Mutating a nanobody against the phosphohistidine phosphatase SixA

Our target, SixA from Moraxella: MKVIFVRHGKAAPYCEDDAGRDLTNFGRLQAQQTAEYLTEHYQLDLIIASPYNRADQTAKILLSQALALGQNPSFLSLSSITPDDDPVIAIDDLEYAVRTKLGEDLTGKCVAVVCHMPIVASIVAKLENLSPASFELAEARVLQMSVLAQGLATTQDTFIPDQPQ

Our starting nanobody: QVQLQESGGGLVQAGGSLRLSCAASGSIENIFVEGWYRQAPGKEREFVATIFNDGQMNYADSVKGRFTISRDNAKNTVYLQMNSLKPEDTAVYYCAVHMADGGLMVISDLYWGQGTQVTVSS

Predicted complex (target, then binder):
Amino acid sequence: MKVIFVRHGKAAPYCEDDAGRDLTNFGRLQAQQTAEYLTEHYQLDLIIASPYNRADQTAKILLSQALALGQNPSFLSLSSITPDDDPVIAIDDLEYAVRTKLGEDLTGKCVAVVCHMPIVASIVAKLENLSPASFELAEARVLQMSVLAQGLATTQDTFIPDQPQ
Amino acid sequence: QVQLQESGGGLVQAGGSLRLSCAASGSIENIFVEGWYRQAPGKEREFVATIFNDGQMNYADSVKGRFTISRDNAKNTVYLQMNSLKPEDTAVYYCAVHMADGGLMVISDLYWGQGTQVTVSS
Repeated sequence: MKVIFVRHGKAAPYCEDDAGRDLTNFGRLQAQQTAEYLTEHYQLDLIIASPYNRADQTAKILLSQALALGQNPSFLSLSSITPDDDPVIAIDDLEYAVRTKLGEDLTGKCVAVVCHMPIVASIVAKLENLSPASFELAEARVLQMSVLAQGLATTQDTFIPDQPQ
Repeated sequence: QVQLQESGGGLVQAGGSLRLSCAASGSIENIFVEGWYRQAPGKEREFVATIFNDGQMNYADSVKGRFTISRDNAKNTVYLQMNSLKPEDTAVYYCAVHMADGGLMVISDLYWGQGTQVTVSS
């Protein structure tokens, strides 16, 4: 299967309601660019998103684009992939969600996971057994793996949309 | 089962306006997202606008600022207000809904309307 990790697009500046920070207009343009790239190159079966507004909004832009192209991914909100969550727990929860939704035969399946720095870099590093590499805003990193578990993934593609100055 | 009835299409001159309606009936308690899509002759279907059950709205760049999606929950009807219409907006416009399964996991049962023709003359 392929698992595509996506950092959310540019969001409003930090405030006390961190989970309630929305995408900016530029962040929505970034998310649309990434959505167009991903849906042109991959057929999505499942989209998993952090419940934080900026990640949820990025993921819903991706879903809208996938639907337009006749893809029919399922959509799941997962509360264990927020910025400061434990990446080991996140991997376990992602594995459970994927297996529960898509079944045991994951051959040819494609899953998108929309979340945040720093957790997204930590998850990818653990899945590849490598050092963490930062994600740019709305960057997508496409991993190939047979099982969603530590040390079994390899990055096959990367897309970085336009970045703010 | 969900049934969708589209209306409001027609012929309009460039710069004009139309309002499309999509009335949903049947088992509609668990709609997750409703949307408008369009297909011009010889082209792939493209997304126009979506509205989610939480009120989030998304627009294609080509229609942003000209089109507005809205929902009347009392009538179970989604509208697409199309202003400043251009000849390139000519297409069959489809309404579609995706259903939720009532949990944190959303099952994408997709229902399409039959389409309504919009023709924008120069």

The site centred on a target helix bearing K60, L63, S64 and L67, followed by a loop with N72 and a strand with F75. Numbering runs sequentially along each chain, rather than by an antibody scheme. Every structure and binding effect here came from computation, not experiment.

1. We begin with Q to R at position 56, L to Q at 104 and S to D at 108. Q56 had rested against target Q57 and K60, L104 had grazed the strand, and the S108 backbone had hydrogen-bonded to target N72. The variant was predicted to bind far more weakly. No reliable pose emerged, though arginine may have been repelled by target K60.

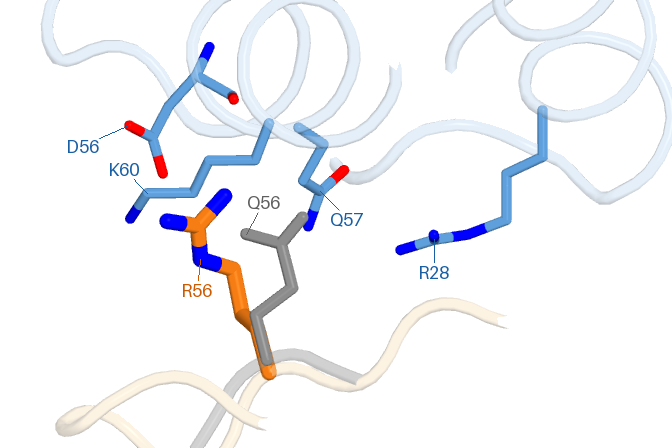
Q to R at 56, overlaid on the earlier pose, with the old side chain gray, the new orange, and target R28, D56, Q57 and K60 blue. Only one of the repeated predictions is pictured each time, with dashes for its possible hydrogen bonds; the discussion ignores those that don't recur across predictions.

2. Next came Q to F at position 56, again beside target Q57 and K60, and A to R at 100, which had no stable contact. Predicted binding improved greatly, making this the best design so far. F56 also reached target R28 and I61, while R100 found no steady partner. The ring's broader packing probably helped, although neither mutation was tested alone.

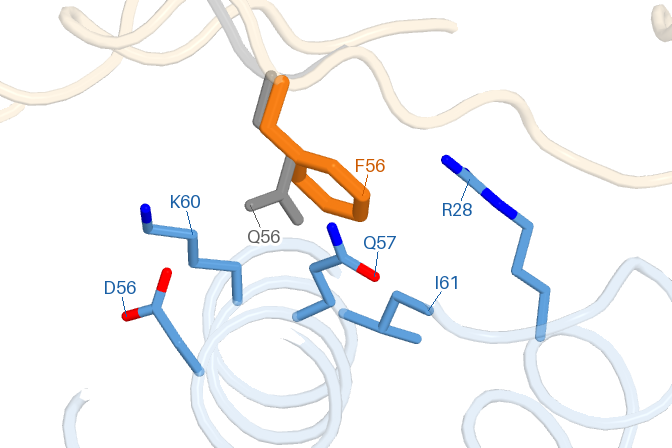
Q to F at 56, with target R28, Q57, K60 and I61.

3. D to S at position 101 and S to Y at 108 replaced a salt bridge to target K101 and a glancing contact with target N72. The pair was predicted to be very harmful. The pose became uncertain, perhaps through lost charge pairing or tyrosine's bulk.

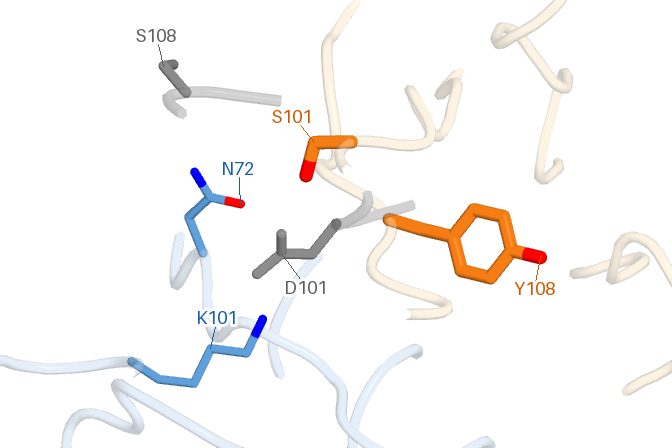
S to Y at 108 and D to S at 101, overlaid on the earlier pose near target N72 and K101.

4. Consider M to I at position 57, whose backbone had bonded to target R28, and I to T at 107, which had no regular partner. This variant was superior by the score and was carried forward. The backbone bond persisted, T107 brushed the target, and binder M105 and V106 gained strand contacts, suggesting an indirect effect on CDR3.

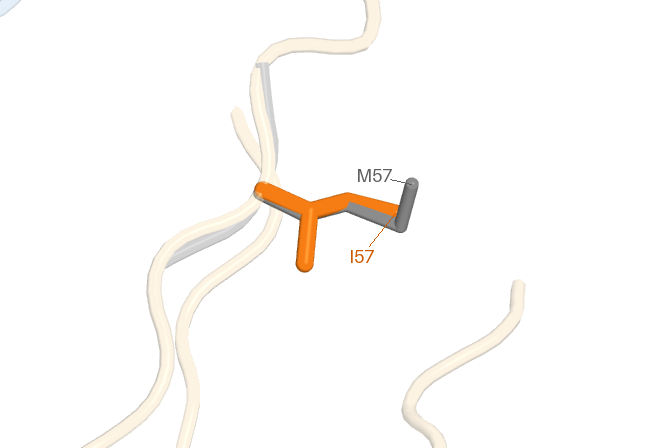
M to I at 57, with no target residue close enough to draw.

5. Then came F to L at position 32, H to F at 98 and V to T at 106. F32 had contacted target L63 and F75; H98, target L63, L67 and P73; and V106, the strand. The result was expected to be a much weaker binder. L32 disengaged, F98 kept only target L67, and T106 left the strand, so the damage was plausibly shared.

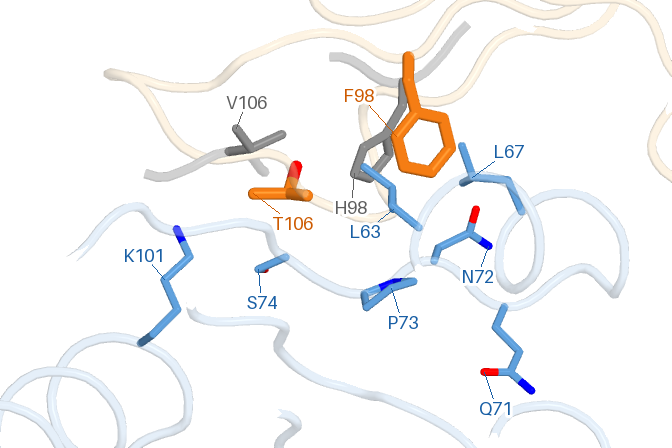
H to F at 98 and V to T at 106, with target L63, L67, P73, S74 and K101.

6. N to D at position 58 accompanied S to Y at 108. N58 had skimmed target R28, Q32, I61 and S64, and S108 had leaned on target N72. The variant was far inferior by the score. It gave no dependable pose, as with the earlier tyrosine at 108, hinting at crowding there.

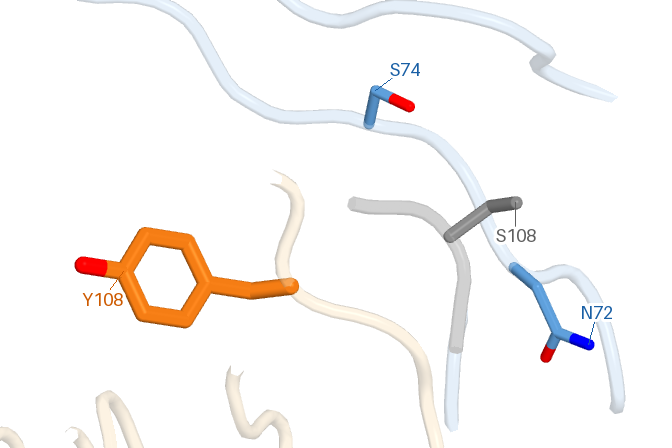
S to Y at 108, overlaid on the earlier pose near target N72 and S74.

7. Now take F to H at position 52 and L to F at 110. F52 had covered target K60 and L63, and L110 target L67 and N72. These mutations were predicted to impair binding severely. H52 retained only target K60, and F110 only target L67; polar histidine probably suited the target's leucine less well.

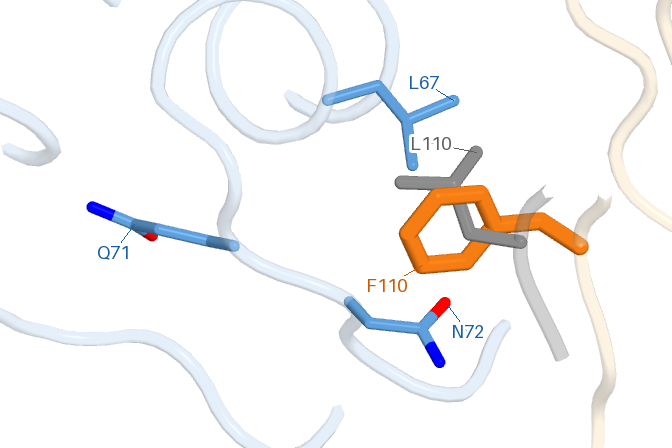
L to F at 110, with target L67, Q71 and N72.

8. D to E at position 54 joined N to D at 58 and L to M at 110. D54 had paired with target K60 near target D56, N58 had grazed the helix, and L110 had met target L67 and N72. Predicted binding was much weaker. The salt bridge survived, D58 lay against target I61, and M110 lost target N72, modest shifts that hardly explained the drop.

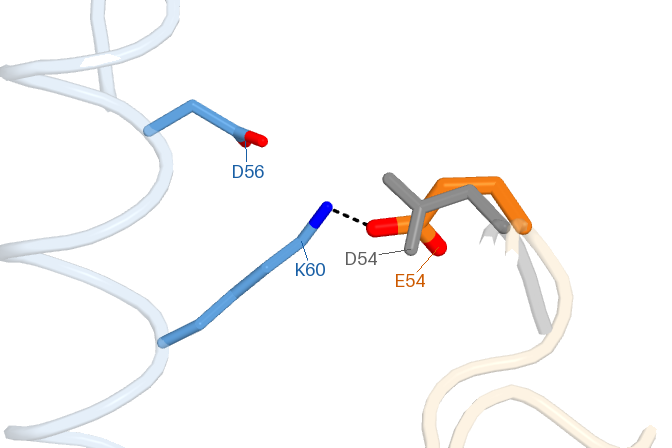
D to E at 54, with target D56 and K60.

9. Another variant combined V to L at position 33, N to A at 58 and V to S at 106. V33 and N58 had only brushed the helix, whereas V106 had held target S74 and F75. It was predicted to bind more tightly and became the best design so far. L33 settled against target L63 and L67, possibly outweighing the strand contacts lost at 106; A58 remained peripheral.

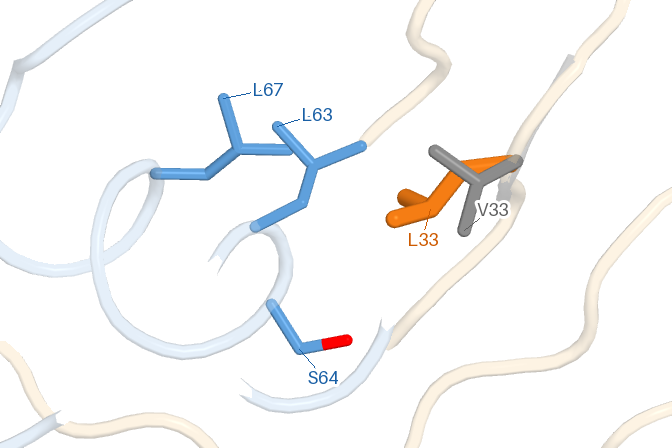
V to L at 33, with target L63, S64 and L67.

10. D to R at position 54 and H to A at 98 altered the partner of target K60 and a residue touching target L63, L67 and N72. Together they were predicted to be highly harmful. No trustworthy pose remained; charge repulsion from target K60 and lost packing were both plausible causes.

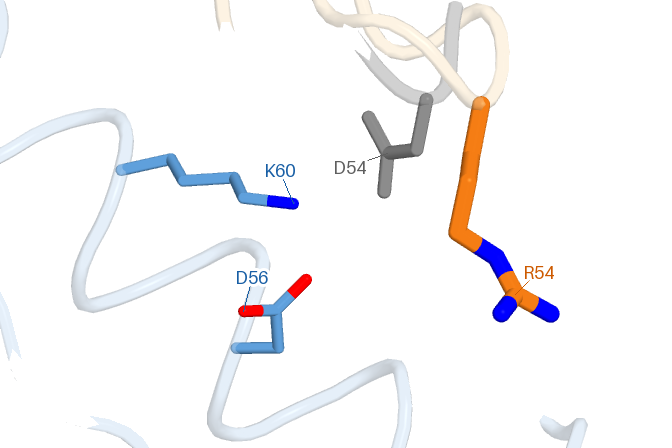
D to R at 54, with target D56 and K60.

11. We turn to I to L at position 28, which had no lasting contact, and H to I at 98, which had touched target L63, L67 and N72. This was expected to be a stronger binder and was carried forward. I98 kept both leucine contacts without histidine's hydrogen bond, binder L28 stayed unengaged, and binder L104 gained target L76 and Y96. A nonpolar side chain may have matched the leucines better.

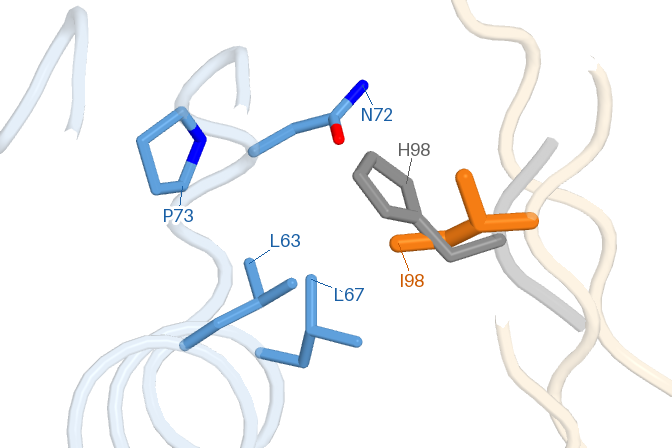
H to I at 98, with target L63, L67, N72 and P73.

12. D to S at position 54, the partner of target K60, came with M to L at 99, which had no steady contact. The variant was predicted to bind much more weakly. S54 scarcely reached that lysine, and binder I98 and L104 lost contacts. With L99 still unengaged, the missing salt bridge seemed the likelier cause.

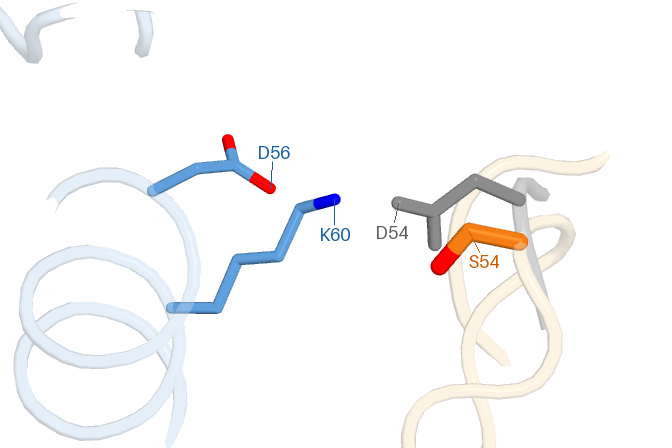
D to S at 54, with target D56 and K60.

13. F to Q at position 52 was paired with M to L at 105. F52 had lain over target K60 and L63, and M105 against target T100. The result was greatly inferior by the score. No pose was convincing, but both replacements of F52 hinted that its hydrophobic ring mattered.

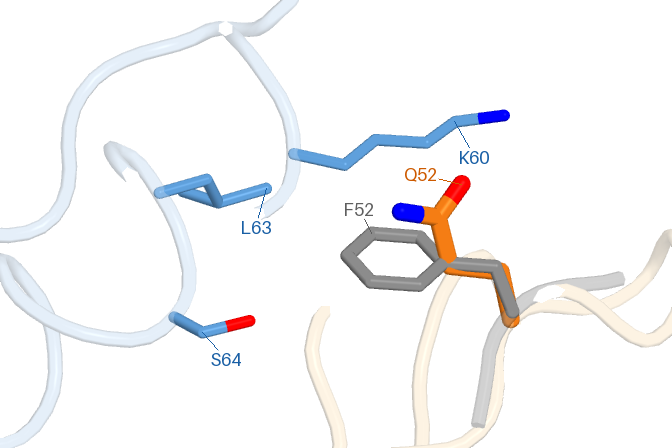
F to Q at 52, overlaid on the earlier pose near target K60, L63 and S64.

14. G to S at position 102 and S to G at 106 changed residues with backbone hydrogen bonds, the former to target F75 and S77, the latter to target K101. The pair was predicted to be harmless, ranking about level, and was not kept. G106 preserved its bond, which needed no side chain. S102 lost its bonds, and the contacts did not explain why that cost so little.

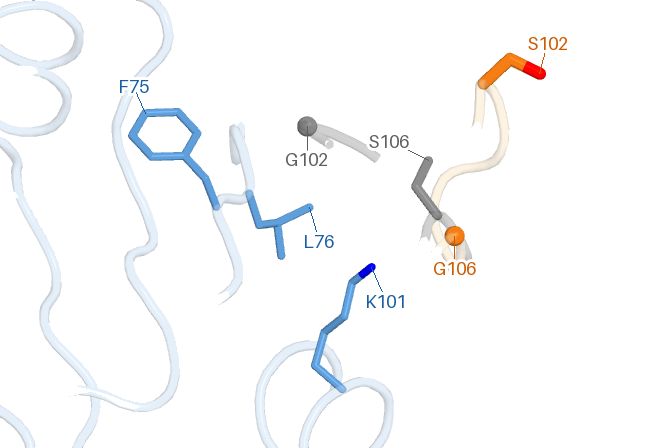
S to G at 106 and G to S at 102, with target F75, L76 and K101.

15. Next were L to A at position 33 and F to V at 56. L33 had touched target L63 and L67, and F56 target R28, Q57, K60 and I61. They were predicted to impair binding sharply. The pose was unresolved; both smaller side chains presumably covered less of the helix.

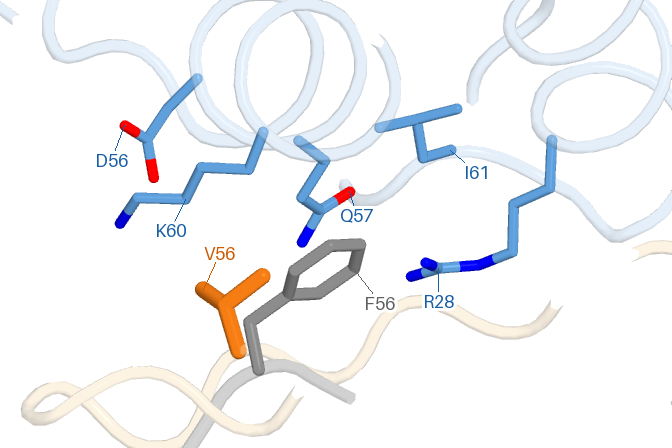
F to V at 56, with target R28, Q57, K60 and I61.

16. F to Y at position 56 changed the ring lying against target R28, Q57, K60 and I61, while I to V at 98 changed a partner of target L63 and L67. This was expected to be a far weaker binder. Without a reliable pose, either the added hydroxyl or the shorter side chain could have been responsible.

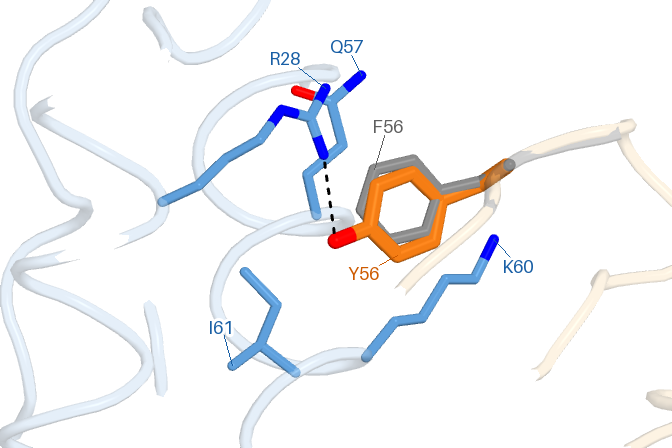
F to Y at 56, with target R28, Q57, K60 and I61.

The best design overall was variant 11, with a confidently modelled interface and far tighter predicted binding than the start: QVQLQESGGGLVQAGGSLRLSCAASGSLENIFLEGWYRQAPGKEREFVATIFNDGFIAYADSVKGRFTISRDNAKNTVYLQMNSLKPEDTAVYYCAVIMRDGGLMSTSDLYWGQGTQVTVSS

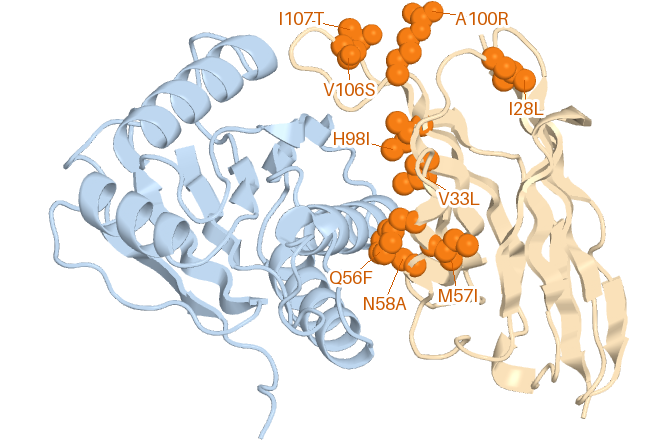
The final complex, with the target pale blue, the binder pale orange and side chains differing from the start as orange spheres.

So what did this target want? The predictions favored hydrophobic cover for target L63 and L67, supplied by binder F32, L33, Y37, F52, I98 and L110. They favored phenylalanine at binder position 56, spanning target R28, Q57, K60 and I61, and aspartate at 54, opposite target K60. CDR3 added backbone bonds to the strand and target K101, with binder L104 against target L76 and Y96, while position 106 tolerated small residues.

The predictions disfavored variants with polar residues at binder position 52, replacements of D54 or L110, aspartate at 58, aspartate or tyrosine at 108, or smaller side chains at 33, 56 and 98. Because mutations always came in combination, each preference remains an inference.